Sequential replacements in a helical minibinder against a DUF4219 domain-containing protein

The target was a DUF4219 domain-containing protein from Austropuccinia psidii, the fungus that causes myrtle rust, and the sequence used may be a single domain of it. The binder was a 73-residue minibinder with three helices.

Target sequence: MNNNDQSNGLQKIIPILTDNNYLEWKLRMIIFLKQRRLYQYCLKQCVPGDGETQTPAVEAKVVDANVEACGIITNFLDSRMFSALITSEEITQNSFLLWNKVNERFASSLFNSKA

Starting design: MKKKWKDLSKEEKRAKEMKRMKKKIKIHREWKRTGNKKEARKELRKLALEYFKEMPFPEEYKEQAEEYAKSYS

Co-folded model of the target and the binder:
């Protein structure tokens, strides 16, 4: 089973997030978001140019990236997870906030995965 | 659905994503209100299939859209 082989047994497809696959979901999601240059928006609050004067072009780029990243992330959540995490429309426009909410929900699962 | 994702302006892409998100939120709120899981699942599956058809995902994601929709329960 080598990388880049698209056999169904080793697909690198992002699974739907469940209580039992958080680490796999997270790793696949990070890879996918990095390939689209969106992961950086999940790691830092939405601020254009490190606090520089905001221009319409810079602000629009940040807004577009956050909305796109949130769209991708939420499409791999089941309905229970979506309802639990998406408590306002603002969350769907802030990928840093959304990413942190997902990770916080699974913080104990990460420590319990070895049990 | 007319234009391909690659042909959309940045503003058009953002508007489509926000519209899809509002629909998902509305469907989940209606599910909580009525308890009608069957109808909500049907609507969410439809949105998931449309999303994977429109987005520039690898082809294998398009074939798995129904599997993703079935995970709603």
């Amino acid at each position: 089973m080598n990388n880049n082989d698209q056999s169904n047994g080793l697909q690198k497809i992002i699974p739907i997030l469940t209580d039992n696959n958080y680490l796999e979901w997270k790793l696949r999601m990070i890879i996918f978001l990095k390939q689209r240059r969106l992961y950086q928006y999940c790691l830092k609050q939405c601020v254009p140019g490190d606090g520089e004067t905001q221009t319409p072009a810079v602000e629009a780029k940040v807004v577009d990236a956050n909305v796109e990243a949130c769209g991708i992330i939420t499409n791999f959540l089941d309905s229970r997870m979506f309802s639990a995490l998406i408590t306002s429309e603002e969350i769907t426009q802030n990928s840093f906030l959304l990413w942190n909410k997902v990770n916080e929900r699974f913080a104990s699962s990460l420590f319990n995965s070895k049990a | 659905m007319k234009k391909k994702w690659k042909d959309l302006s940045k503003e058009e892409k953002r508007a489509k994503e926000m519209k899809r998100m509002k629909k998902k939120i509305k469907i989940h709120r209606e599910w909580k209100r009525t308890g009608n899981k069957k109808e909500a699942r049907k609507e969410l599956r439809k949105l998931a299939l449309e999303y994977f058809k429109e987005m520039p995902f690898p082809e294998e994601y398009k074939e798995q859209a129904e599997e993703y929709a079935k995970s709603y329960s």

The target site was formed mostly by helices. It combined hydrophobic side chains (F32, V63, V67, I72, F76, F82), acidic ones (D64, E68, E89) and polar ones (T74, N75, S79, S83, T92), and was bordered by loops at I13 to I16, L77 to D78 and I86 to S88. In the starting model, binder helix 1 lay along much of this surface: R14 formed a salt bridge with target D64, and K24 hydrogen-bonded near target T74 and N75. Binder F52, F57 and Y61 all packed against target F76. Nothing was measured in a laboratory: the structures were computed, and each effect was called from how a structure prediction model rated the interface.

1. The first trial combined L44Q/F52S, both in binder helix 2. L44 had no steady contact with the target, whereas F52 packed on target F76. For binding to the target, L44Q/F52S was predicted to be harmful, and the starting design was retained. The variant gave no reliably placed interface, so its new contacts cannot be read. The loss of an aromatic side chain facing F76 is a plausible cause, but the two replacements were not separated.

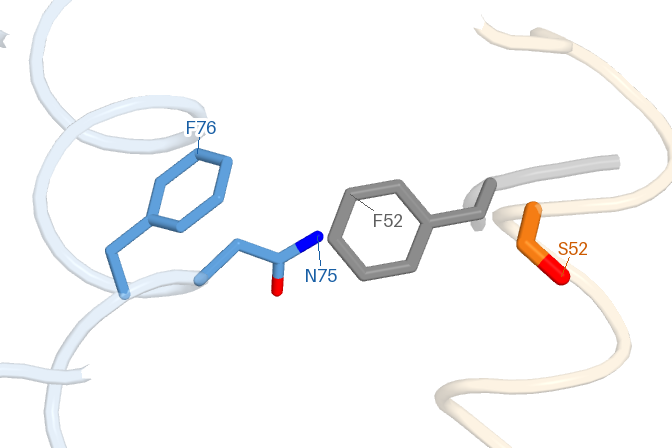
Close-up of F52S, laid onto the earlier design's pose, with the old side chain in gray, the new one in orange and target residues N75 and F76 in blue. In every panel, a dashed line is a polar contact in that particular model; only those that persist from model to model count as bonds in the text.

2. K24R/I25L was tried next, in helix 1. K24 hydrogen-bonded to the backbone of target T74 and to N75, and packed on F82; I25 packed on target F82, I86 and E89. With K24R/I25L, predicted binding improved over the best design so far, and both replacements were carried forward. R24 kept the bond to the T74 backbone, exchanged the N75 bond for one to the T74 side chain, and packed on T74 as well as F82. L25 kept the contacts of I25. Arginine's larger polar head group may have suited T74 better, although this trial alone could not assign the gain.

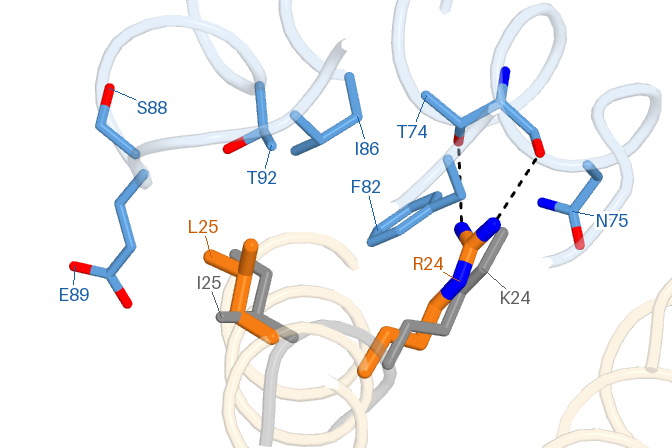
Close-up of K24R and I25L with target residues T74, N75, F82, I86, S88, E89 and T92.

3. R24K restored lysine at position 24 while leaving L25 in place. R24 had bonded to both the backbone and the side chain of target T74 and packed on T74 and F82. R24K appeared detrimental to predicted binding, so R24 was kept. K24 retained the T74 backbone bond and the F82 packing but lost the other T74 contacts, and binder Y61 no longer packed on target F32. The result suggests that arginine supplied at least part of the preceding gain, probably through its additional hydrogen bonding.

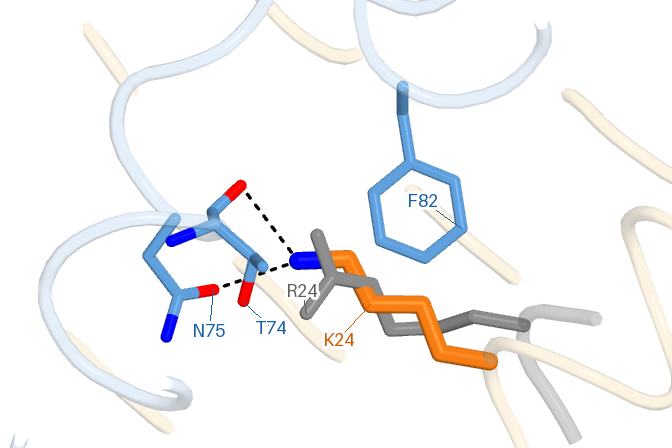
Close-up of R24K with target residues T74, N75 and F82.

4. E17Q/Y51F/Q64N changed one residue in each helix. E17 packed on target V67, Y51 packed on N75 and hydrogen-bonded to the backbone of G71, and Q64 packed on I13. When E17Q/Y51F/Q64N was made in this binder, predicted binding to the target went up, and all three replacements were carried forward. Q17 lay lightly against V67, E68 and G71, N64 only grazed I13, and F51 had no steady contact. Binder M21 moved from F82 towards C70 and G71, while R24 exchanged its T74 side-chain contacts for a bond to the L77 backbone. Removing a negative charge near target E68 may have helped, but no single replacement can be credited.

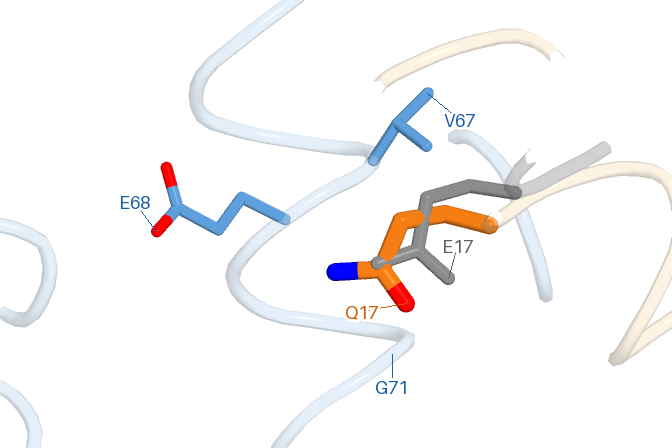
Close-up of E17Q with target residues V67, E68 and G71.

5. M21Q replaced a hydrophobic side chain in helix 1 with a polar one. M21 had packed on target V67, C70, G71 and T92. For binding to the target, M21Q was predicted to be beneficial, and it was carried forward. Q21 hydrogen-bonded to T74 and kept its packing on T92. Binder R24 regained its T74 side-chain contacts and L25 reached S88, at the cost of contacts from Y61 and Y68 to I14. A side chain able to hydrogen-bond probably suited the threonines here better than methionine did.

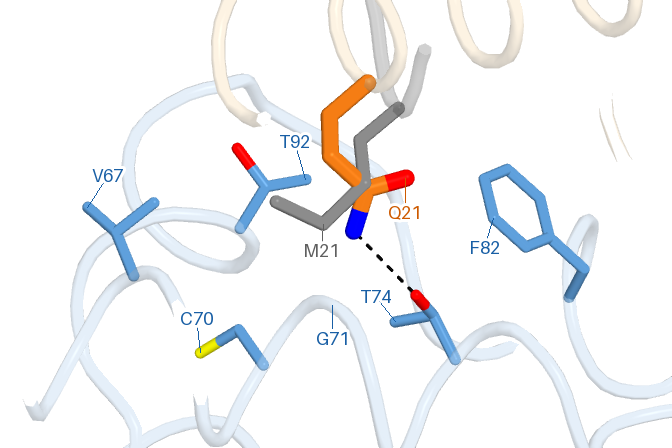
Close-up of M21Q with target residues V67, C70, G71, T74, F82 and T92.

6. Q21F placed an aromatic ring at the same position, where Q21 had bonded to target T74 and packed on T92. With Q21F, predicted binding deteriorated greatly versus the best design so far, and Q21 was kept. F21 packed on C70, G71, T74 and T92, so it touched more residues than glutamine had. However, its own bond to T74 was gone, and binder R24 also lost its side-chain bond and packing there. Phenylalanine cannot hydrogen-bond through its side chain, which may explain why added packing did not compensate.

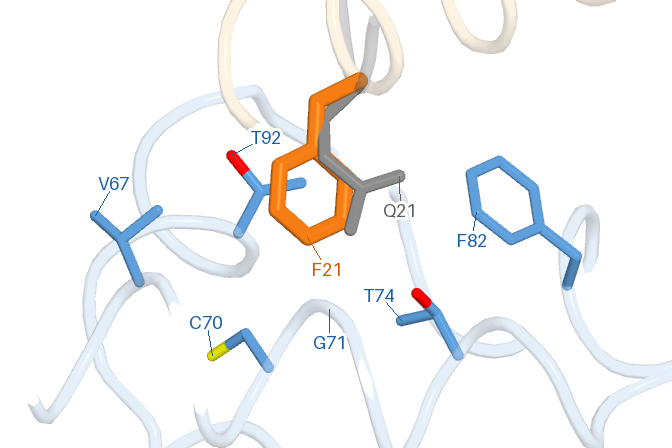
Close-up of Q21F with target residues V67, C70, G71, T74, F82 and T92.

7. F51M was made in helix 2. In the best design so far, F51 packed on target G71, I72 and N75. F51M appeared strongly detrimental to predicted binding and was not retained. M51 packed only on N75, and contacts from binder L25, H28 and R29 to target S88, S83 and T87 were also lost. The likely reason is that methionine, lacking a broad aromatic ring, covered this patch less well.

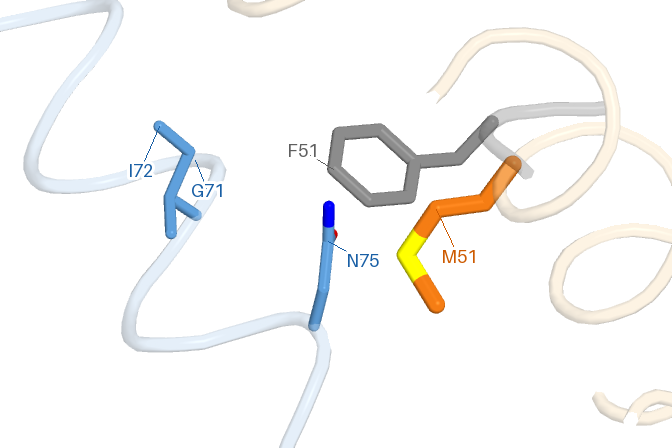
Close-up of F51M with target residues G71, I72 and N75.

8. R14Y/M55W joined a change in helix 1 to one in helix 2. R14 packed on target V63, D64 and V67 and formed a salt bridge with D64; M55 lay lightly against R36 and E68. When R14Y/M55W was made in this binder, predicted binding to the target stayed put, and the earlier residues were kept. Y14 still packed on V63 and V67 but had no salt bridge, while W55 packed on F32, R36, E68 and I72 and hydrogen-bonded to E68. The larger contact at position 55 may have offset the lost charge pairing, though the pair was not separated.

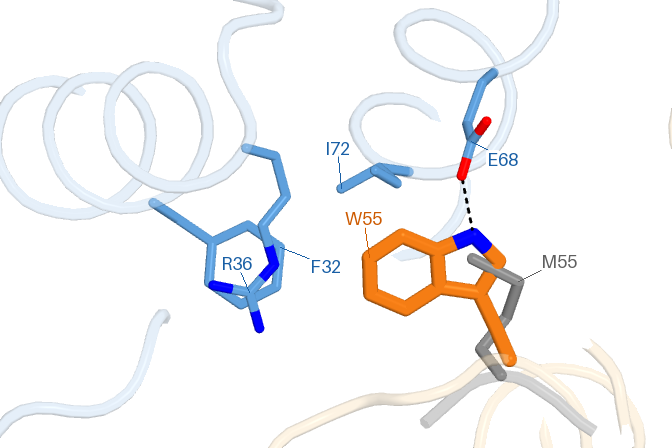
Close-up of M55W with target residues F32, R36, E68 and I72.

9. R24I/H28Y altered two helix 1 positions. R24 bonded to the backbone and side chain of target T74 and packed on T74, N75 and F82; H28 packed on S79 and F82 and bonded to S83. For binding to the target, R24I/H28Y was predicted to be very harmful, and neither replacement was kept. The model did not settle on a trustworthy interface, so there are no new contacts to interpret. Isoleucine cannot replace arginine's hydrogen bonds, but the share due to H28Y remains unknown.

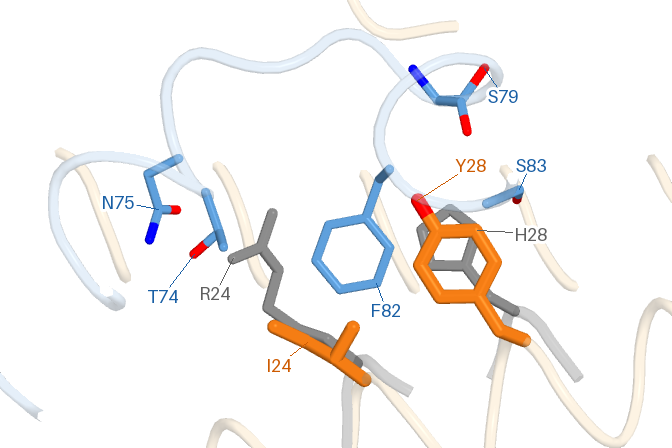
Close-up of R24I and H28Y, laid onto the earlier design's pose, with target residues T74, N75, S79, F82 and S83.

10. P56D was made in the loop after helix 2, where P56 only brushed target R36. With P56D, predicted binding improved greatly over the best design so far, and D56 was carried forward. D56 itself still only brushed R36, but the backbone of neighbouring binder residue M55 now hydrogen-bonded to R36, and M55 packed on E68. Binder H28 also packed on S83, while R14, R24 and L25 each lost a packing contact. Since the side chain gained little, relief from proline's restraint on the backbone is the likelier explanation.

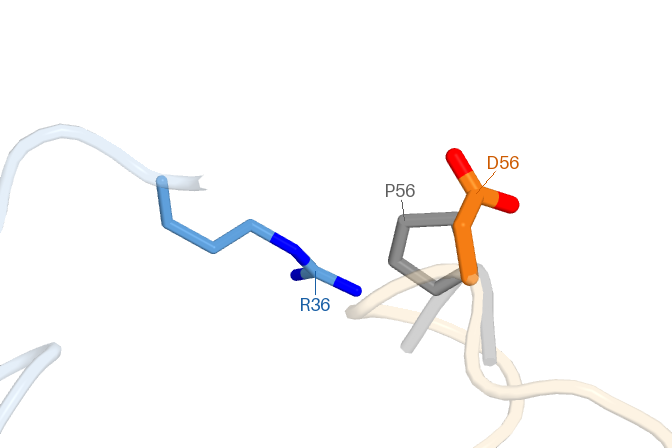
Close-up of P56D with target residue R36.

11. D56H tested another side chain at this position, where D56 had light contact with target R36. D56H appeared inconsequential for predicted binding, and D56 was kept. H56 touched R36 just as lightly, and the only other change was the loss of packing between binder Y61 and target I14. A negative charge therefore does not seem essential here, which fits a position whose side chain does little at the interface.

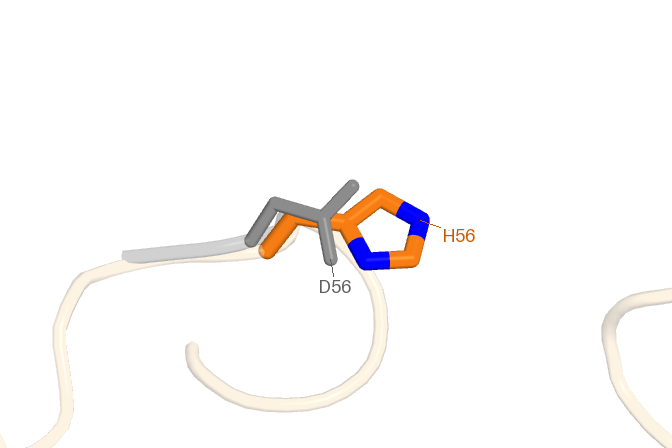
Close-up of D56H, with no target residue close enough to be drawn.

12. R24Y substituted an aromatic residue for R24, which bonded to the backbone and side chain of target T74 and packed on T74 and N75. When R24Y was made in this binder, predicted binding to the target went down sharply, and R24 was kept. Y24 hydrogen-bonded to N75 and packed on N75 and F82, but lost T74 entirely. Binder Q21 also gave up its T74 bond, turning to T92 and the V67 backbone. Tyrosine's single hydroxyl probably could not replace arginine's several hydrogen-bonding groups.

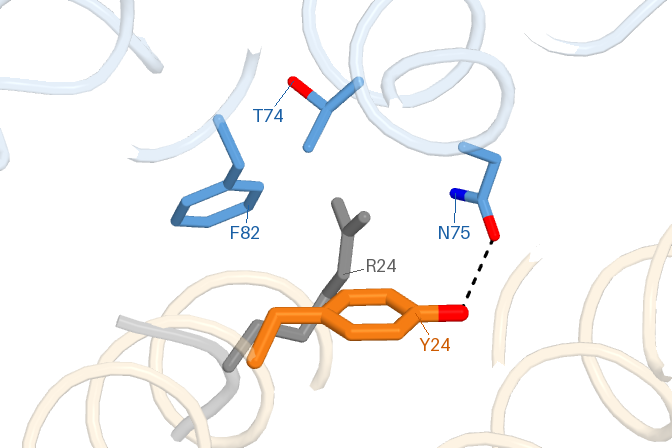
Close-up of R24Y with target residues T74, N75 and F82.

13. A48T added a small polar side chain in helix 2, where A48 had only light contact with target N75. For binding to the target, A48T was predicted to be inconsequential, and A48 was kept. T48 hydrogen-bonded to N75, but binder F52 lost its packing on the same residue. One contact may simply have been traded for the other.

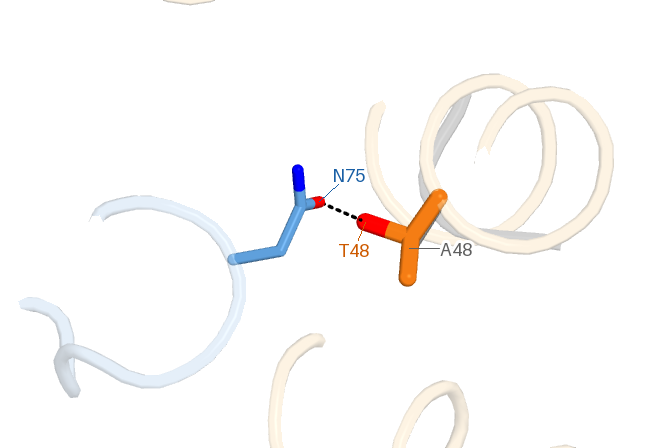
Close-up of A48T with target residue N75.

14. F57Y added a hydroxyl group to a loop residue that packed on target F32, I72 and F76. With F57Y, predicted binding deteriorated greatly versus the best design so far, and F57 was kept. Y57 still packed on F32 and F76 and bonded to N75, but lost I72. Binder H28 lost its bond to S83, and contacts along helix 1 were rearranged. The added polar group was probably poorly suited to such hydrophobic surroundings.

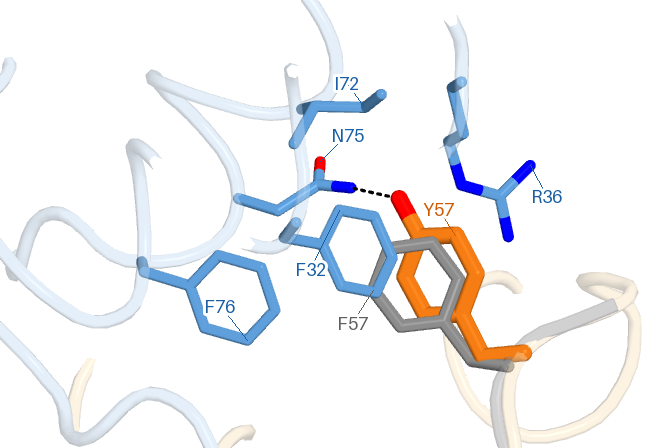
Close-up of F57Y with target residues F32, R36, I72, N75 and F76.

15. R14L/L25V/F51Y combined three replacements. R14 packed on target V63 and formed a salt bridge with D64, L25 packed on S88 and E89, and F51 packed on G71, I72 and N75. R14L/L25V/F51Y appeared strongly detrimental to predicted binding, and none was retained. L14 packed on V63 and V67 without the salt bridge, V25 packed on F82 and E89, and Y51 kept all three contacts while bonding to the I72 backbone. The lost charge pairing is one candidate cause, but the contacts do not show which replacement mattered most.

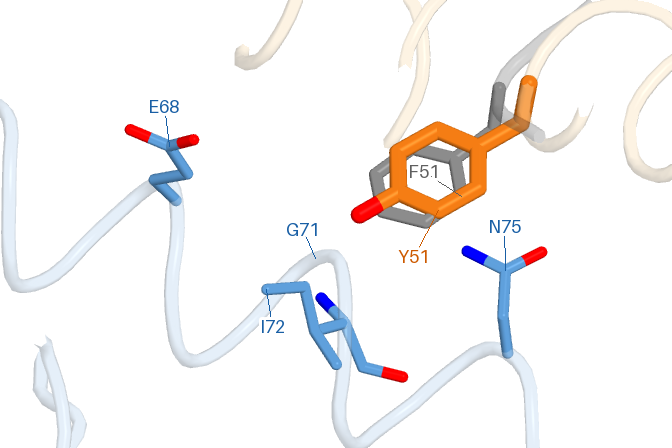
Close-up of F51Y with target residues E68, G71, I72 and N75.

16. R24G/E67I/Y68H spanned helices 1 and 3. R24 made its two hydrogen bonds to target T74 and packed on T74 and N75; E67 brushed I16, and Y68 lay lightly against I16, T74, N75 and L77. When R24G/E67I/Y68H was made in this binder, predicted binding to the target went down sharply, and the earlier residues were kept. No dependable interface was modelled. Glycine has no side chain with which to hold T74, a likely contributor, although the helix 3 changes cannot be excluded.

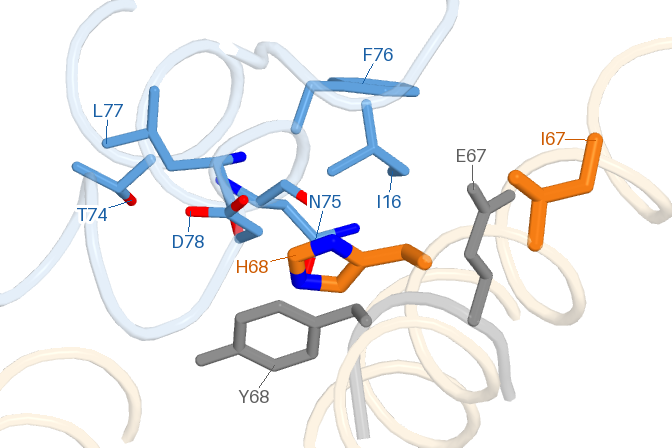
Close-up of E67I and Y68H with target residues I16, T74, N75, F76, L77 and D78.

17. A48W/F52V enlarged one helix 2 residue and reduced another. A48 lightly touched target N75, while F52 packed on N75 and F76. For binding to the target, A48W/F52V was predicted to be very harmful, and neither was retained. W48 packed on I16, N75 and F76, V52 had no steady contact, and the whole binder shifted: W5 and K10 met E68 and D64, while R24 and L25 lost contacts. The bulk of tryptophan may have forced this shift, but its effect was not separated from the loss of F52.

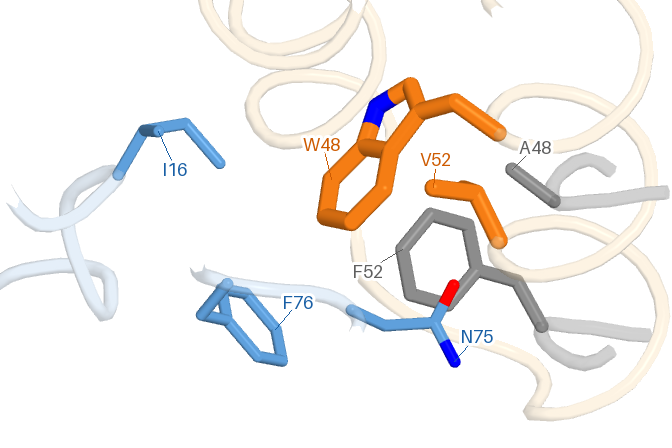
Close-up of A48W and F52V with target residues I16, N75 and F76.

18. R29E/F51A paired helices 1 and 2. R29 hydrogen-bonded to the backbone of target T87, and F51 packed on G71, I72 and N75. With R29E/F51A, predicted binding deteriorated greatly versus the best design so far, and both original residues were kept. E29 had no steady contact and A51 only grazed N75; binder H28 also lost its bond to S83. Alanine is probably too small to cover the position 51 patch, though R29E may have contributed.

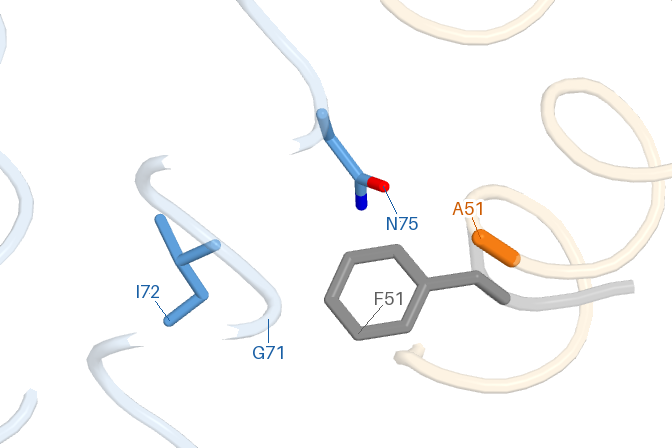
Close-up of F51A with target residues G71, I72 and N75.

19. R24K/K32R exchanged the two basic residue types in helix 1. R24 bonded to the backbone and side chain of target T74 and packed on T74 and N75, while K32 brushed S83. R24K/K32R appeared inconsequential for predicted binding, and the best design so far was unchanged. K24 kept only the T74 side-chain bond, R32 touched S83 as lightly as before, and binder Y68 gained packing on N75. The contacts do not explain why lysine cost nothing here after being unfavorable earlier; the altered background or K32R may have compensated.

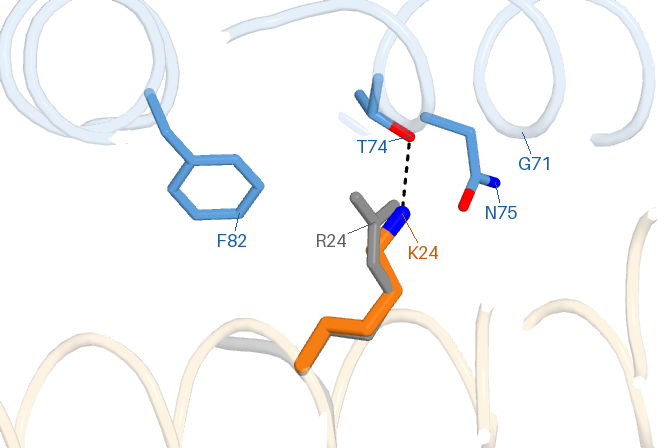
Close-up of R24K with target residues G71, T74, N75 and F82.

The best design overall was therefore the one reached with P56D, which also carried E17Q, M21Q, K24R, I25L, Y51F and Q64N. Its predicted binding was far better than that of the starting design, and its modelled interface was confident.

Final design: MKKKWKDLSKEEKRAKQMKRQKKRLKIHREWKRTGNKKEARKELRKLALEFFKEMDFPEEYKENAEEYAKSYS

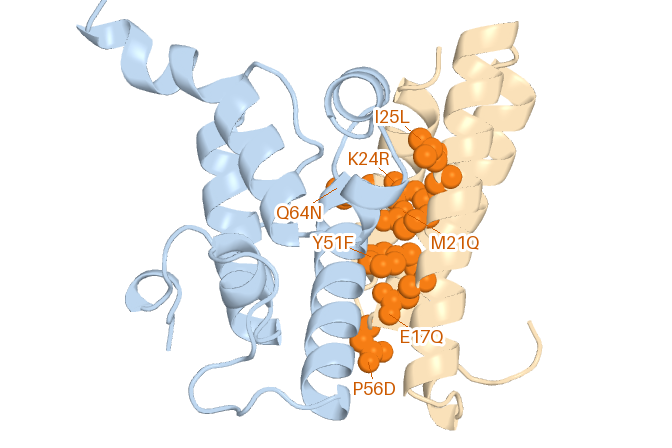
The whole final complex, with the target in pale blue, the binder in pale orange and the side chains that differ from the start as orange spheres.

Taken together, the predictions favor a binder whose first helix presents polar and basic side chains to the target's T74 region. Position 24 should be able to hydrogen-bond to T74: arginine was the preferred choice, lysine was worse or equal depending on context, and every trial with tyrosine, isoleucine or glycine there fared far worse, the last two alongside other changes. Position 21 favors glutamine over methionine, and phenylalanine least. R14 can pair with the acidic D64, but its individual importance was never isolated.

Around I72 and F76, the predictions favor aromatic side chains without added polarity. F57 should remain phenylalanine, since tyrosine alone was strongly unfavorable. F51 is preferred to methionine; alanine and tyrosine also accompanied large losses there, but only in combinations. F52 likewise appears worth keeping, although both of its replacements were tested with others. Position 48 tolerates alanine or threonine, while tryptophan is a risk.

At position 56, the predictions favor avoiding proline, with aspartate and histidine about equal. More broadly, they warn against counting contacts alone: a larger side chain can touch more of this target and still be predicted to bind less well if it costs the hydrogen bonds at T74.